# Shaping a nanobody against nucleoside 2-deoxyribosyltransferase

The target is nucleoside 2-deoxyribosyltransferase from Nectriaceae: MASMAPPAQVIKAPARPQQTHRLSVFLAGTTSATGERDWRDALSNSLADQPVTLFNPKRTDWDSTWREDSSDKRWADQIQWELDMQDVADVIVVLFHGVTPAPISLAEMGMASRTGKLIACALDGYSKQGYVEAVCRKYKAPFVRNEDDLRRVVIERLGELRTGSAGR

The starting binder is a 119-residue nanobody: QVKLQESGGGLVQPGGSLRLSCASSVPLSRIHKMGWYRQAPGKQRELVAGIDIIGSTYYADSVKGRFTISRDDAKNTVFLQMNSLTTEDTAVYYCNAMANYGGRLYDYWGQGTQVTVSS

Predicted starting complex, target first:
């Protein structure tokens, strides 16, 4: 009987518990409340059998009326957490949904584009989909247009990193 | 390119301790994360402990509470403190670094250092 891997760990902002897995994925991207599903939850559920820690910046107690600058400690702590966990993560997923301009997600994609960690997903209808694809082509980051392909590419990348297979 | 040099292996009795060192040819701030793997004869190489760029650590279940990974940025060195050693810990221990080269993460490996636990 093959050994069962421990289930994926989800760490939500602003928590900093010890990781239970060596490999980790940061879930950057659009935080649109569509009422029907949360792409971070969907991706996390689809990765539940992977030996991976998932950093999820979405929090249920976020109030969109908070100031978005250093004068609001709640905002400042969140941003520091996001920047720290992107430094820690082995993979940075950035998803762009067609209903939002997503300026922070574009900045995150730019910061990640040269790290070797980026996997980008820009759904059809995202106004800058072509730009996201061009950045990924330039820096040889995976680019996909739908969530099923995103899941597949993330699992493939984790498999490569798990085996220590640089140059294999 | 990252070059890694392990040291500190040797022969030790069960219940004893050893401290492994891994010196890096580049500052640790330029390394995404480092870890120790081990390989016993006839077995596959397995991850033992890891430490990332902000100091967060990982341990395999078989070594939790007995092994401690740490880093010294001033010496460009990562350490593995191994306590309460058993014969099951006998293996070649390899230092690993994952670092960005040309926009992609690569693994770099040391040559390994032998740890033998026997009475």
């Amino acid at each position: 009987m093959a050994s069962m891997a421990p289930p994926a760990q989800v760490i939500k902002a602003p928590a900093r518990p010890q990781q239970t897995h060596r490999l980790s994925v940061f879930l950057a991207g659009t935080t649109s409340a569509t009422g029907e599903r949360d792409w971070r939850d969907a991706l996390s559920n689809s990765l539940a059998d992977q030996p991976v820690t998932l950093f999820n910046p979405k929090r249920t107690d976020w109030d969109s009326t908070w100031r978005e600058d250093s004068s609001d400690k709640r905002w400042a702590d969140q941003i520091q957490w996001e920047l720290d966990m992107q430094d820690v993560a082995d993979v940075i997923v950035v998803l762009f949904h067609g209903v939002t301009p997503a300026p922070i997600s574009l900045a995150e994609m730019g910061m990640a584009s040269r790290t070797g960690k980026l996997i980008a997903c820009a759904l059809d209808g995202y106004s800058k989909q072509g730009y996201v694809e061009a950045v990924c082509r330039k820096y040889k980051a995976p680019f996909v247009r739908n969530e099923d392909d995103l899941r597949r590419v993330v699992i493939e990348r984790l498999g490569e990193l798990r085996t220590g297979s640089a140059g294999r | 390119q990252v070059k890694l040099q392990e040291s500190g292996g040797g022969l030790v009795q069960p219940g004893g301790s050893l401290r492994l060192s891994c010196a890096s040819s580049v500052p640790l701030s330029r390394i995404h994360k480092m870890g120790w793997y081990r390989q016993a004869p006839g077995k596959q190489r397995e991850l033992v402990a890891g430490i990332d760029i902000i100091g967060s650590t990982y341990y395999a279940d078989s070594v939790k509470g007995r092994f401690t990974i740490s880093r010294d940025d001033a010496k460009n060195t990562v350490f593995l403190q191994m306590n309460s050693l058993t014969t099951e810990d006998t293996a070649v221990y390899y230092c690993n670094a994952m670092a960005n080269y040309g926009g992609r993460l690569y693994d770099y490996w040391g040559q390994g250092t032998q740890v033998t636990v026997s009475s």

The site consists largely of loops. Binder His32 and Lys33 in CDR1 meet target Asp90, CDR2 rests against target Asp87 and Val88, and CDR3 reaches target Arg114 to Lys117 and the region around Leu161. Numbering is sequential along each chain, and every mutation is in the binder. Both structures and outcomes come from computation, not experiment.

## Trial 1: Asp107Tyr

Problem. Is the Asp107Tyr variant predicted to bind less or more avidly than the starting design?

Solution. Far less avidly, so the start remains the working design. In CDR3, Asp107 lies against target Gly164, whereas the variant cannot be placed reliably. Tyrosine may be too large for this spot.

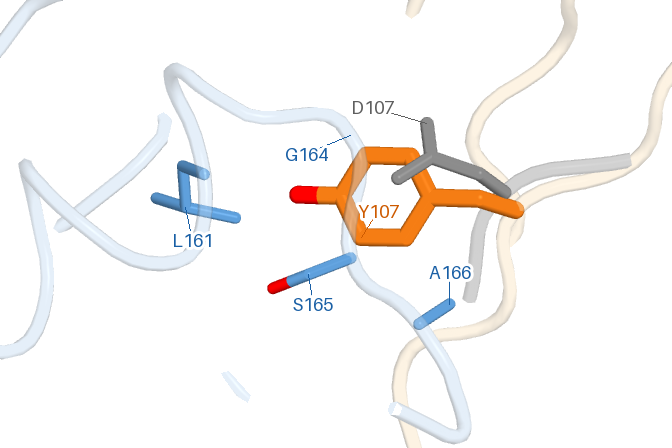
Asp107Tyr laid onto the earlier pose, with the old side chain gray, the new one orange, and target residues including Leu161 and Gly164 blue. Each close-up shows one of several predicted models, with close polar atoms joined by dashes; the text goes by what most predictions agree on, which may be fewer bonds.

## Trial 2: His32Trp

Problem. What would you expect His32Trp to do to binding strength, if anything?

Solution. It is predicted to weaken it greatly and is discarded. Binder His32 hydrogen-bonds to target Asp90, but with tryptophan no dependable pose emerges. The larger ring plausibly disrupts that polar pairing.

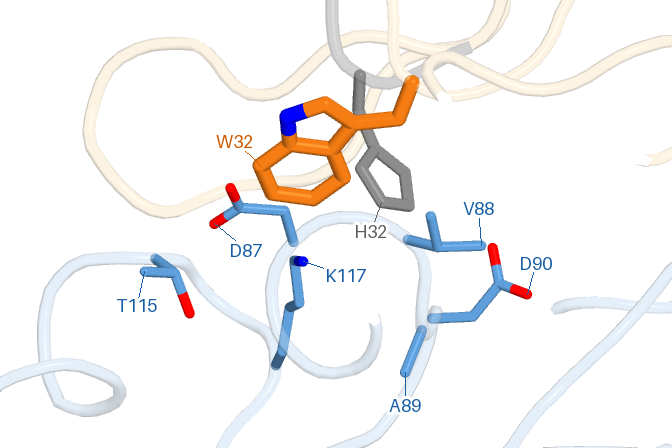
His32Trp near target Val88, Asp90 and Lys117.

## Trial 3: Gly50Gln

Problem. After Gly50Gln, does the modelled binder attach better than before?

Solution. No, it is predicted to attach less well, so glycine stays. This CDR2 position has no persistent target contact, and the variant's placement is uncertain, so contacts do not explain the loss.

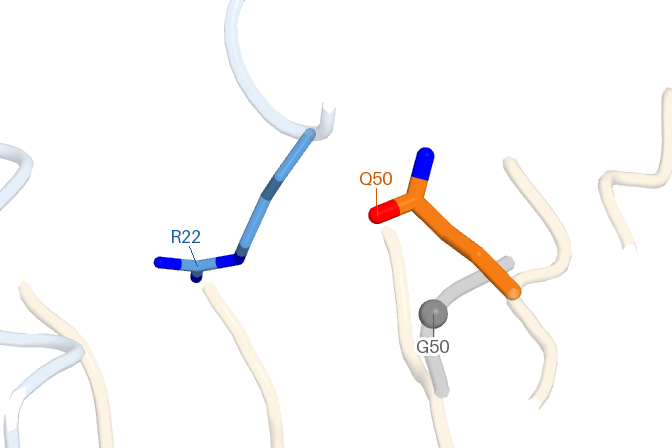
Gly50Gln with target Arg22.

## Trial 4: Asp107His

Problem. Can you tell whether the Asp107His variant is predicted to bind less or more avidly than the working design?

Solution. More avidly, and it becomes the working design. Histidine keeps the contact with target Gly164 and adds a hydrogen bond to the backbone of target Leu161. Smaller than tyrosine and, unlike aspartate, a ready hydrogen-bond donor, it may suit this exposed backbone.

Elsewhere, binder Ser56 and Thr57 gain hydrogen bonds to the target backbone at Pro17 and Gln18, while binder Asn100 loses one at target Arg114.

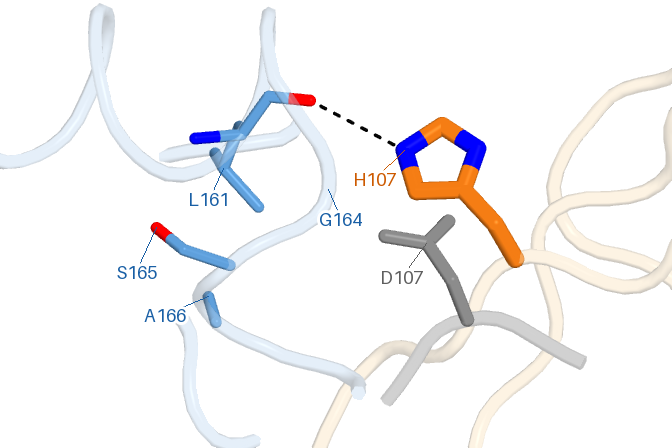
Asp107His beside target Leu161 and Gly164.

## Trial 5: Gly102Asp

Problem. What effect, if any, would you expect Gly102Asp to have on binding?

Solution. Predicted binding strengthens, and the mutation is kept. Gly102 in CDR3 has no lasting partner, whereas aspartate sits against target Lys140 and forms a salt bridge with it.

This charge pairing probably helps, although the pose also shifts. Binder His32 now touches target Lys117, and binder Asn100 meets target Thr115 and recovers its bond to Arg114. Binder Lys33 stops packing against target Arg22, and binder Met34 and Ser56 lose hydrogen bonds to target Arg22 and Pro17, respectively.

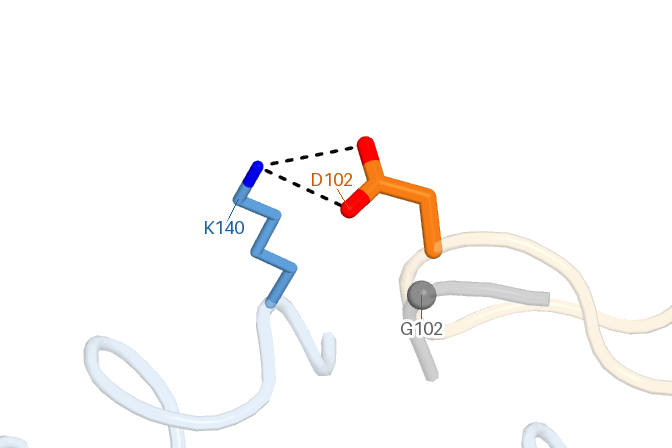
Gly102Asp and target Lys140, with the old binder laid onto the new pose.

## Trial 6: Tyr58Val

Problem. Could you say whether Tyr58Val improves predicted attachment?

Solution. No, it is about as before, and the working design is unchanged. In the current pose, Tyr58 in CDR2 has no stable contact, and valine only grazes target Thr20. Little seems to be lost or gained.

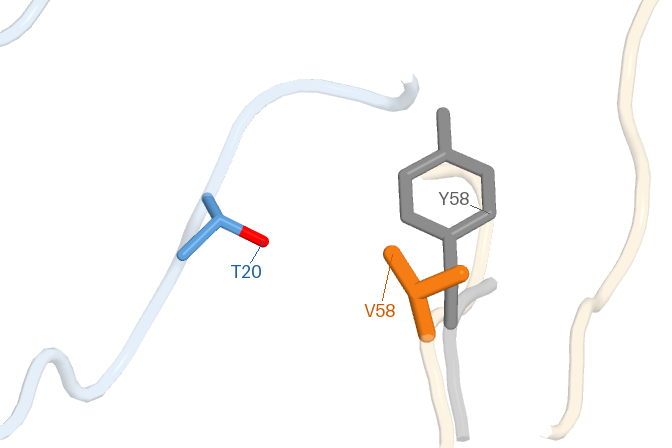
Tyr58Val with target Thr20.

## Trial 7: Tyr58Val + Gly103Tyr

Problem. Is the Tyr58Val + Gly103Tyr variant computed to bind less or more avidly than the working design?

Solution. More avidly, and both mutations carry forward. Binder Val58 again just brushes target Thr20. In CDR3, Gly103 only skims target Gly116, Tyr139 and Lys140, while tyrosine settles against target Arg114 and Tyr139.

Since Tyr58Val alone changes little, the gain probably comes from the new ring, a good partner for arginine and aromatic side chains. Meanwhile, binder Lys33 packs against the like-charged target Arg22, and binder Asn100 and Leu105 lose contacts with target Gly116.

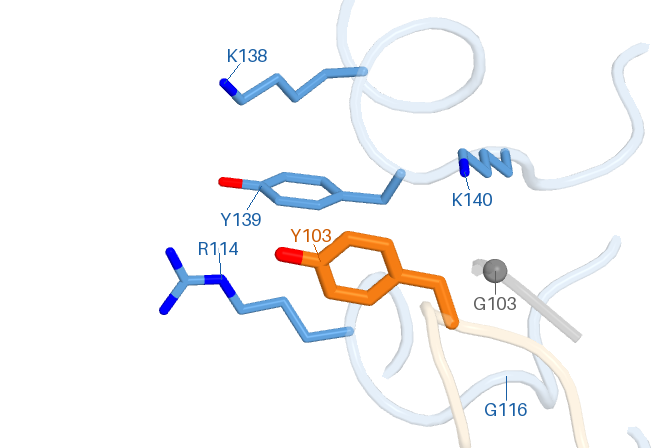
Gly103Tyr among target Arg114, Gly116, Tyr139 and Lys140.

## Trial 8: Arg104Ala

Problem. How would you expect binding strength to respond to Arg104Ala, if at all?

Solution. It is predicted to fall sharply, so arginine stays. Arg104 in CDR3 forms a salt bridge with target Glu160, despite lying near the positive target Arg157. Alanine makes only glancing contact with target Gly116. Losing the bridge apparently outweighs both any relief from repulsion and the new contacts of binder His32 with target Val88 and binder Thr57 with target Gln18 and Gln19.

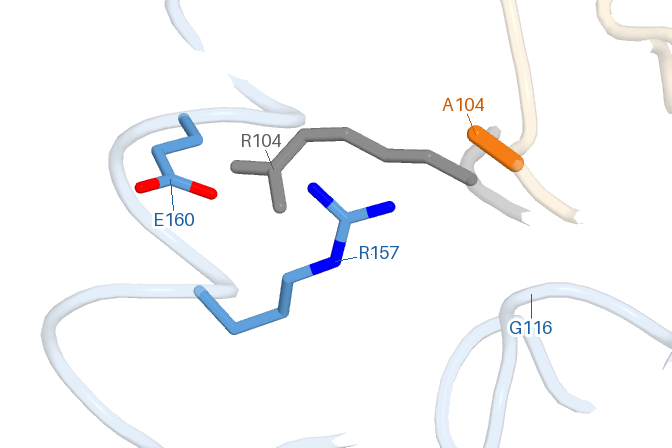
Arg104Ala with target Gly116, Arg157 and Glu160.

## Trial 9: Tyr106Leu

Problem. After Tyr106Leu, is the binder predicted to attach better?

Solution. No, about as before, and the mutation is not adopted. Neither side chain at this CDR3 position holds a steady contact with the target, which is consistent with the result.

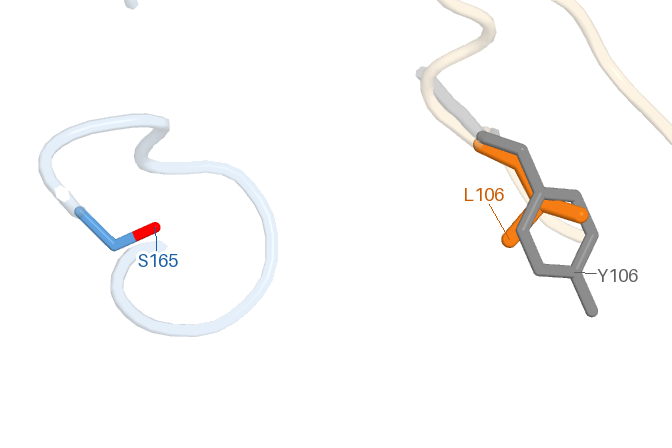
Tyr106Leu with target Ser165.

## Trial 10: Arg104Glu

Problem. Would you predict the Arg104Glu variant to bind less or more avidly than the working design?

Solution. The prediction is far less avidly, and it is set aside. Glutamate trades the salt bridge to target Glu160 for one to target Lys140. Binder Val58 also gains contact with target Arg22, and binder Asn100 bonds to the backbone of target Thr115. Salt bridges appear not to be interchangeable here, perhaps because Lys140 already has binder Asp102 as a partner.

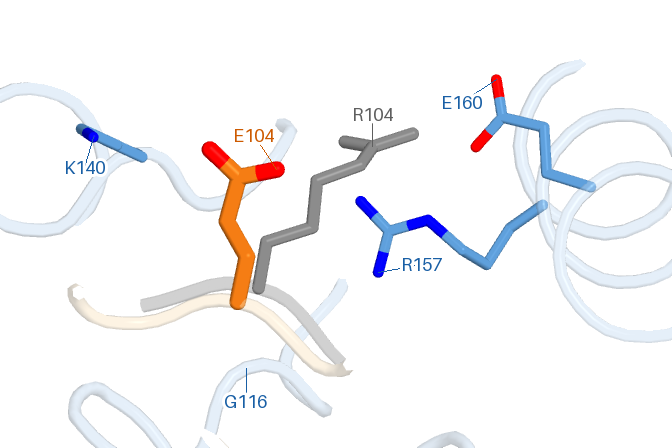
Arg104Glu with target Lys140, Arg157 and Glu160.

## Trial 11: Arg104Tyr

Problem. What would you expect Arg104Tyr to do to binding, if anything?

Solution. Computed binding becomes much weaker, and the working design stands. Tyrosine yields no trustworthy pose, so its contacts are unknown. Like alanine and glutamate, it lacks a positive charge to pair with target Glu160, which may explain all three results.

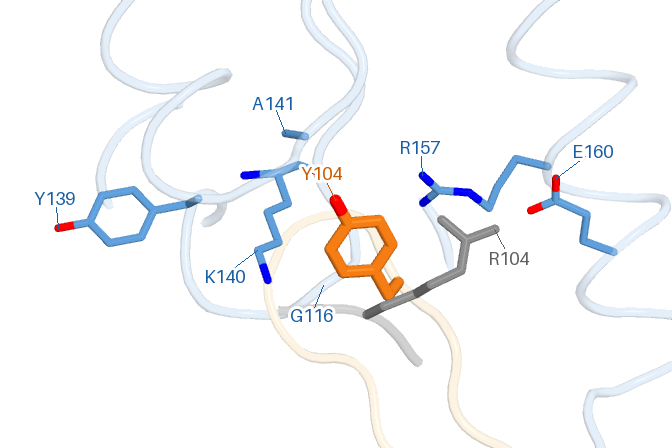
Arg104Tyr laid onto the earlier pose, near target Lys140, Arg157 and Glu160.

## Trial 12: Tyr106Ile

Problem. Could you say whether the modelled binder attaches better after Tyr106Ile?

Solution. Yes, it is predicted to attach better, and isoleucine joins the working design. Neither the old nor the new residue consistently touches the target, so contacts do not explain why isoleucine helps where leucine does not.

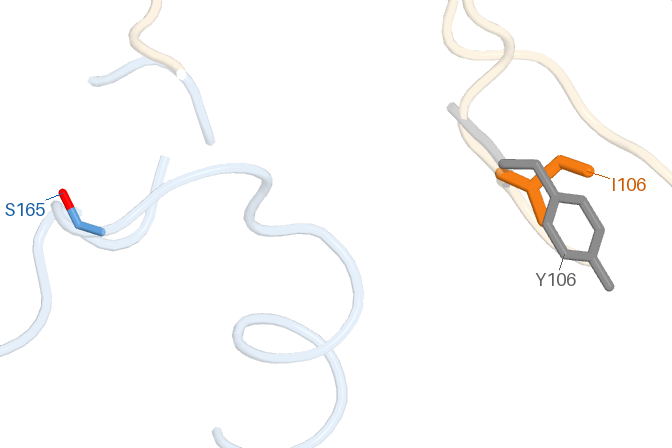
Tyr106Ile with target Ser165.

## Trial 13: His32Val + Tyr103Phe

Problem. Is the His32Val + Tyr103Phe variant predicted to bind less or more avidly than the working design?

Solution. Far less avidly, and neither mutation is kept. Binder His32 hydrogen-bonds to target Asp90 and the backbone of Val88 and Ala89, and rests against Val88 and Lys117. Binder Tyr103 leans on target Arg114 and Tyr139.

The variant has no reliable pose. Valine cannot supply histidine's side-chain hydrogen bonds, and phenylalanine lacks tyrosine's hydroxyl, but this trial cannot separate their effects.

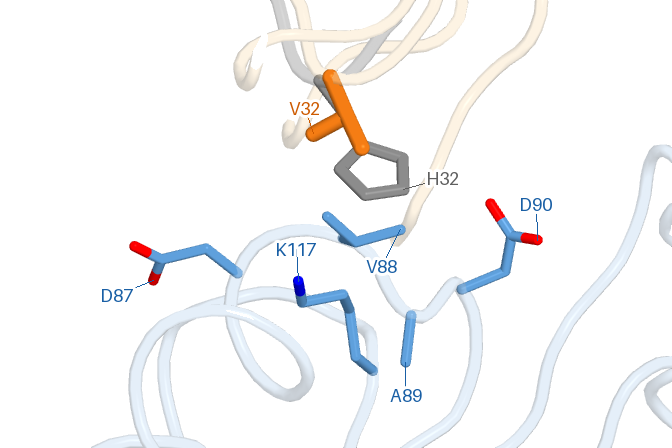
His32Val laid onto the earlier pose, near target Val88, Ala89, Asp90 and Lys117.

## Trial 14: Leu105Asn

Problem. What change in binding strength, if any, would you expect from Leu105Asn?

Solution. A large weakening is predicted, so leucine stays. In the working design, Leu105 in CDR3 lies against target Asp90, and its backbone hydrogen-bonds to target Gly116 and Arg157. The variant cannot be positioned with confidence. Leucine's nonpolar bulk may seat the loop in a way that polar asparagine cannot.

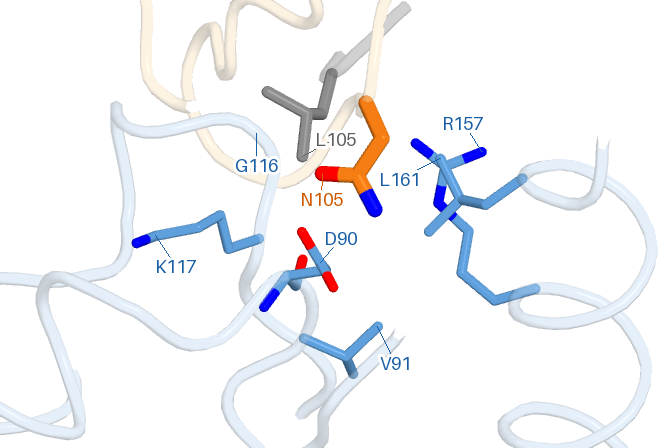
Leu105Asn laid onto the earlier pose, near target Asp90, Gly116 and Arg157.

## Trial 15: Asn100Lys

Problem. After Asn100Lys, is the binder expected to attach better than before?

Solution. No, it is predicted to attach less well, and asparagine is retained. At this CDR3 position, both residues hydrogen-bond to the backbone of target Arg114 and touch target Thr115, so the contacts leave the loss unexplained.

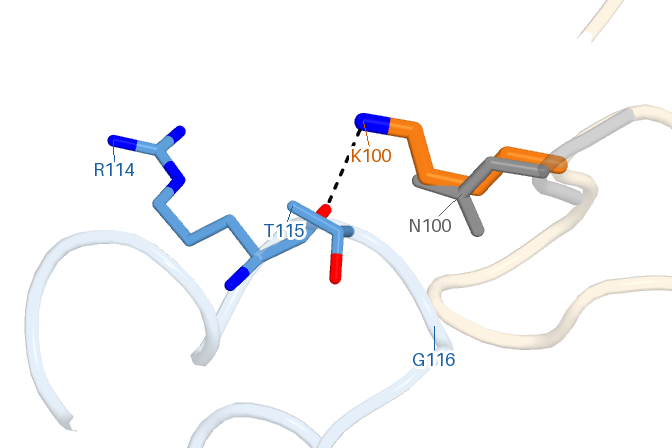
Asn100Lys beside target Arg114, Thr115 and Gly116.

## What the target wants

The best design carries Tyr58Val + Gly102Asp + Gly103Tyr + Tyr106Ile + Asp107His. It is predicted to bind far better than the start, and its interface is modelled with confidence.

Its sequence is: QVKLQESGGGLVQPGGSLRLSCASSVPLSRIHKMGWYRQAPGKQRELVAGIDIIGSTVYADSVKGRFTISRDDAKNTVFLQMNSLTTEDTAVYYCNAMANYDYRLIHYWGQGTQVTVSS

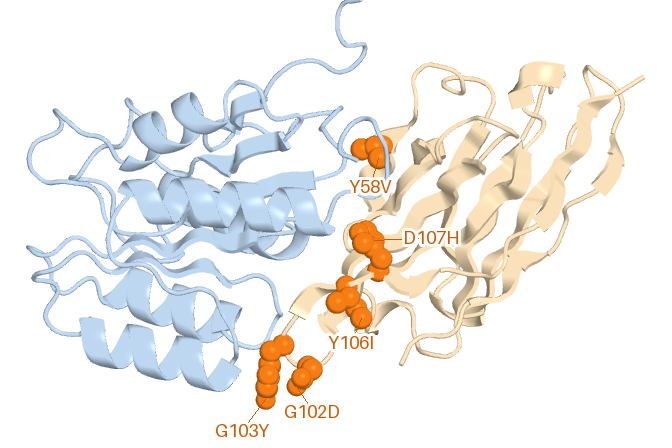
The whole final complex, with the target pale blue, the binder pale orange, and side chains that differ from the start as orange spheres.

The predictions favor a CDR3 matched to its neighbours residue by residue. Acidic Asp102 faces target Lys140, aromatic Tyr103 meets target Arg114 and Tyr139, and basic Arg104 pairs with target Glu160. Nonpolar Leu105 sits against target Asp90, while the compact polar side chains of Asn100 and His107 bond to the target backbone at Arg114 and Leu161. Binder Ile106 is favored for no evident reason, and Val58 shows no benefit alone.

In CDR1, the favored design keeps His32 and Lys33 directed at target Asp90, although Lys33 is never varied. Framework residues Tyr37 and Trp109, also untested, meet target Thr163.

The predictions argue against tryptophan at binder position 32, glutamine at 50, lysine at 100, asparagine at 105, tyrosine at 107, and the pair His32Val + Tyr103Phe. Their most consistent warning is against exchanging Arg104 for a neutral or acidic side chain, even though it sits close to a positive charge on the target.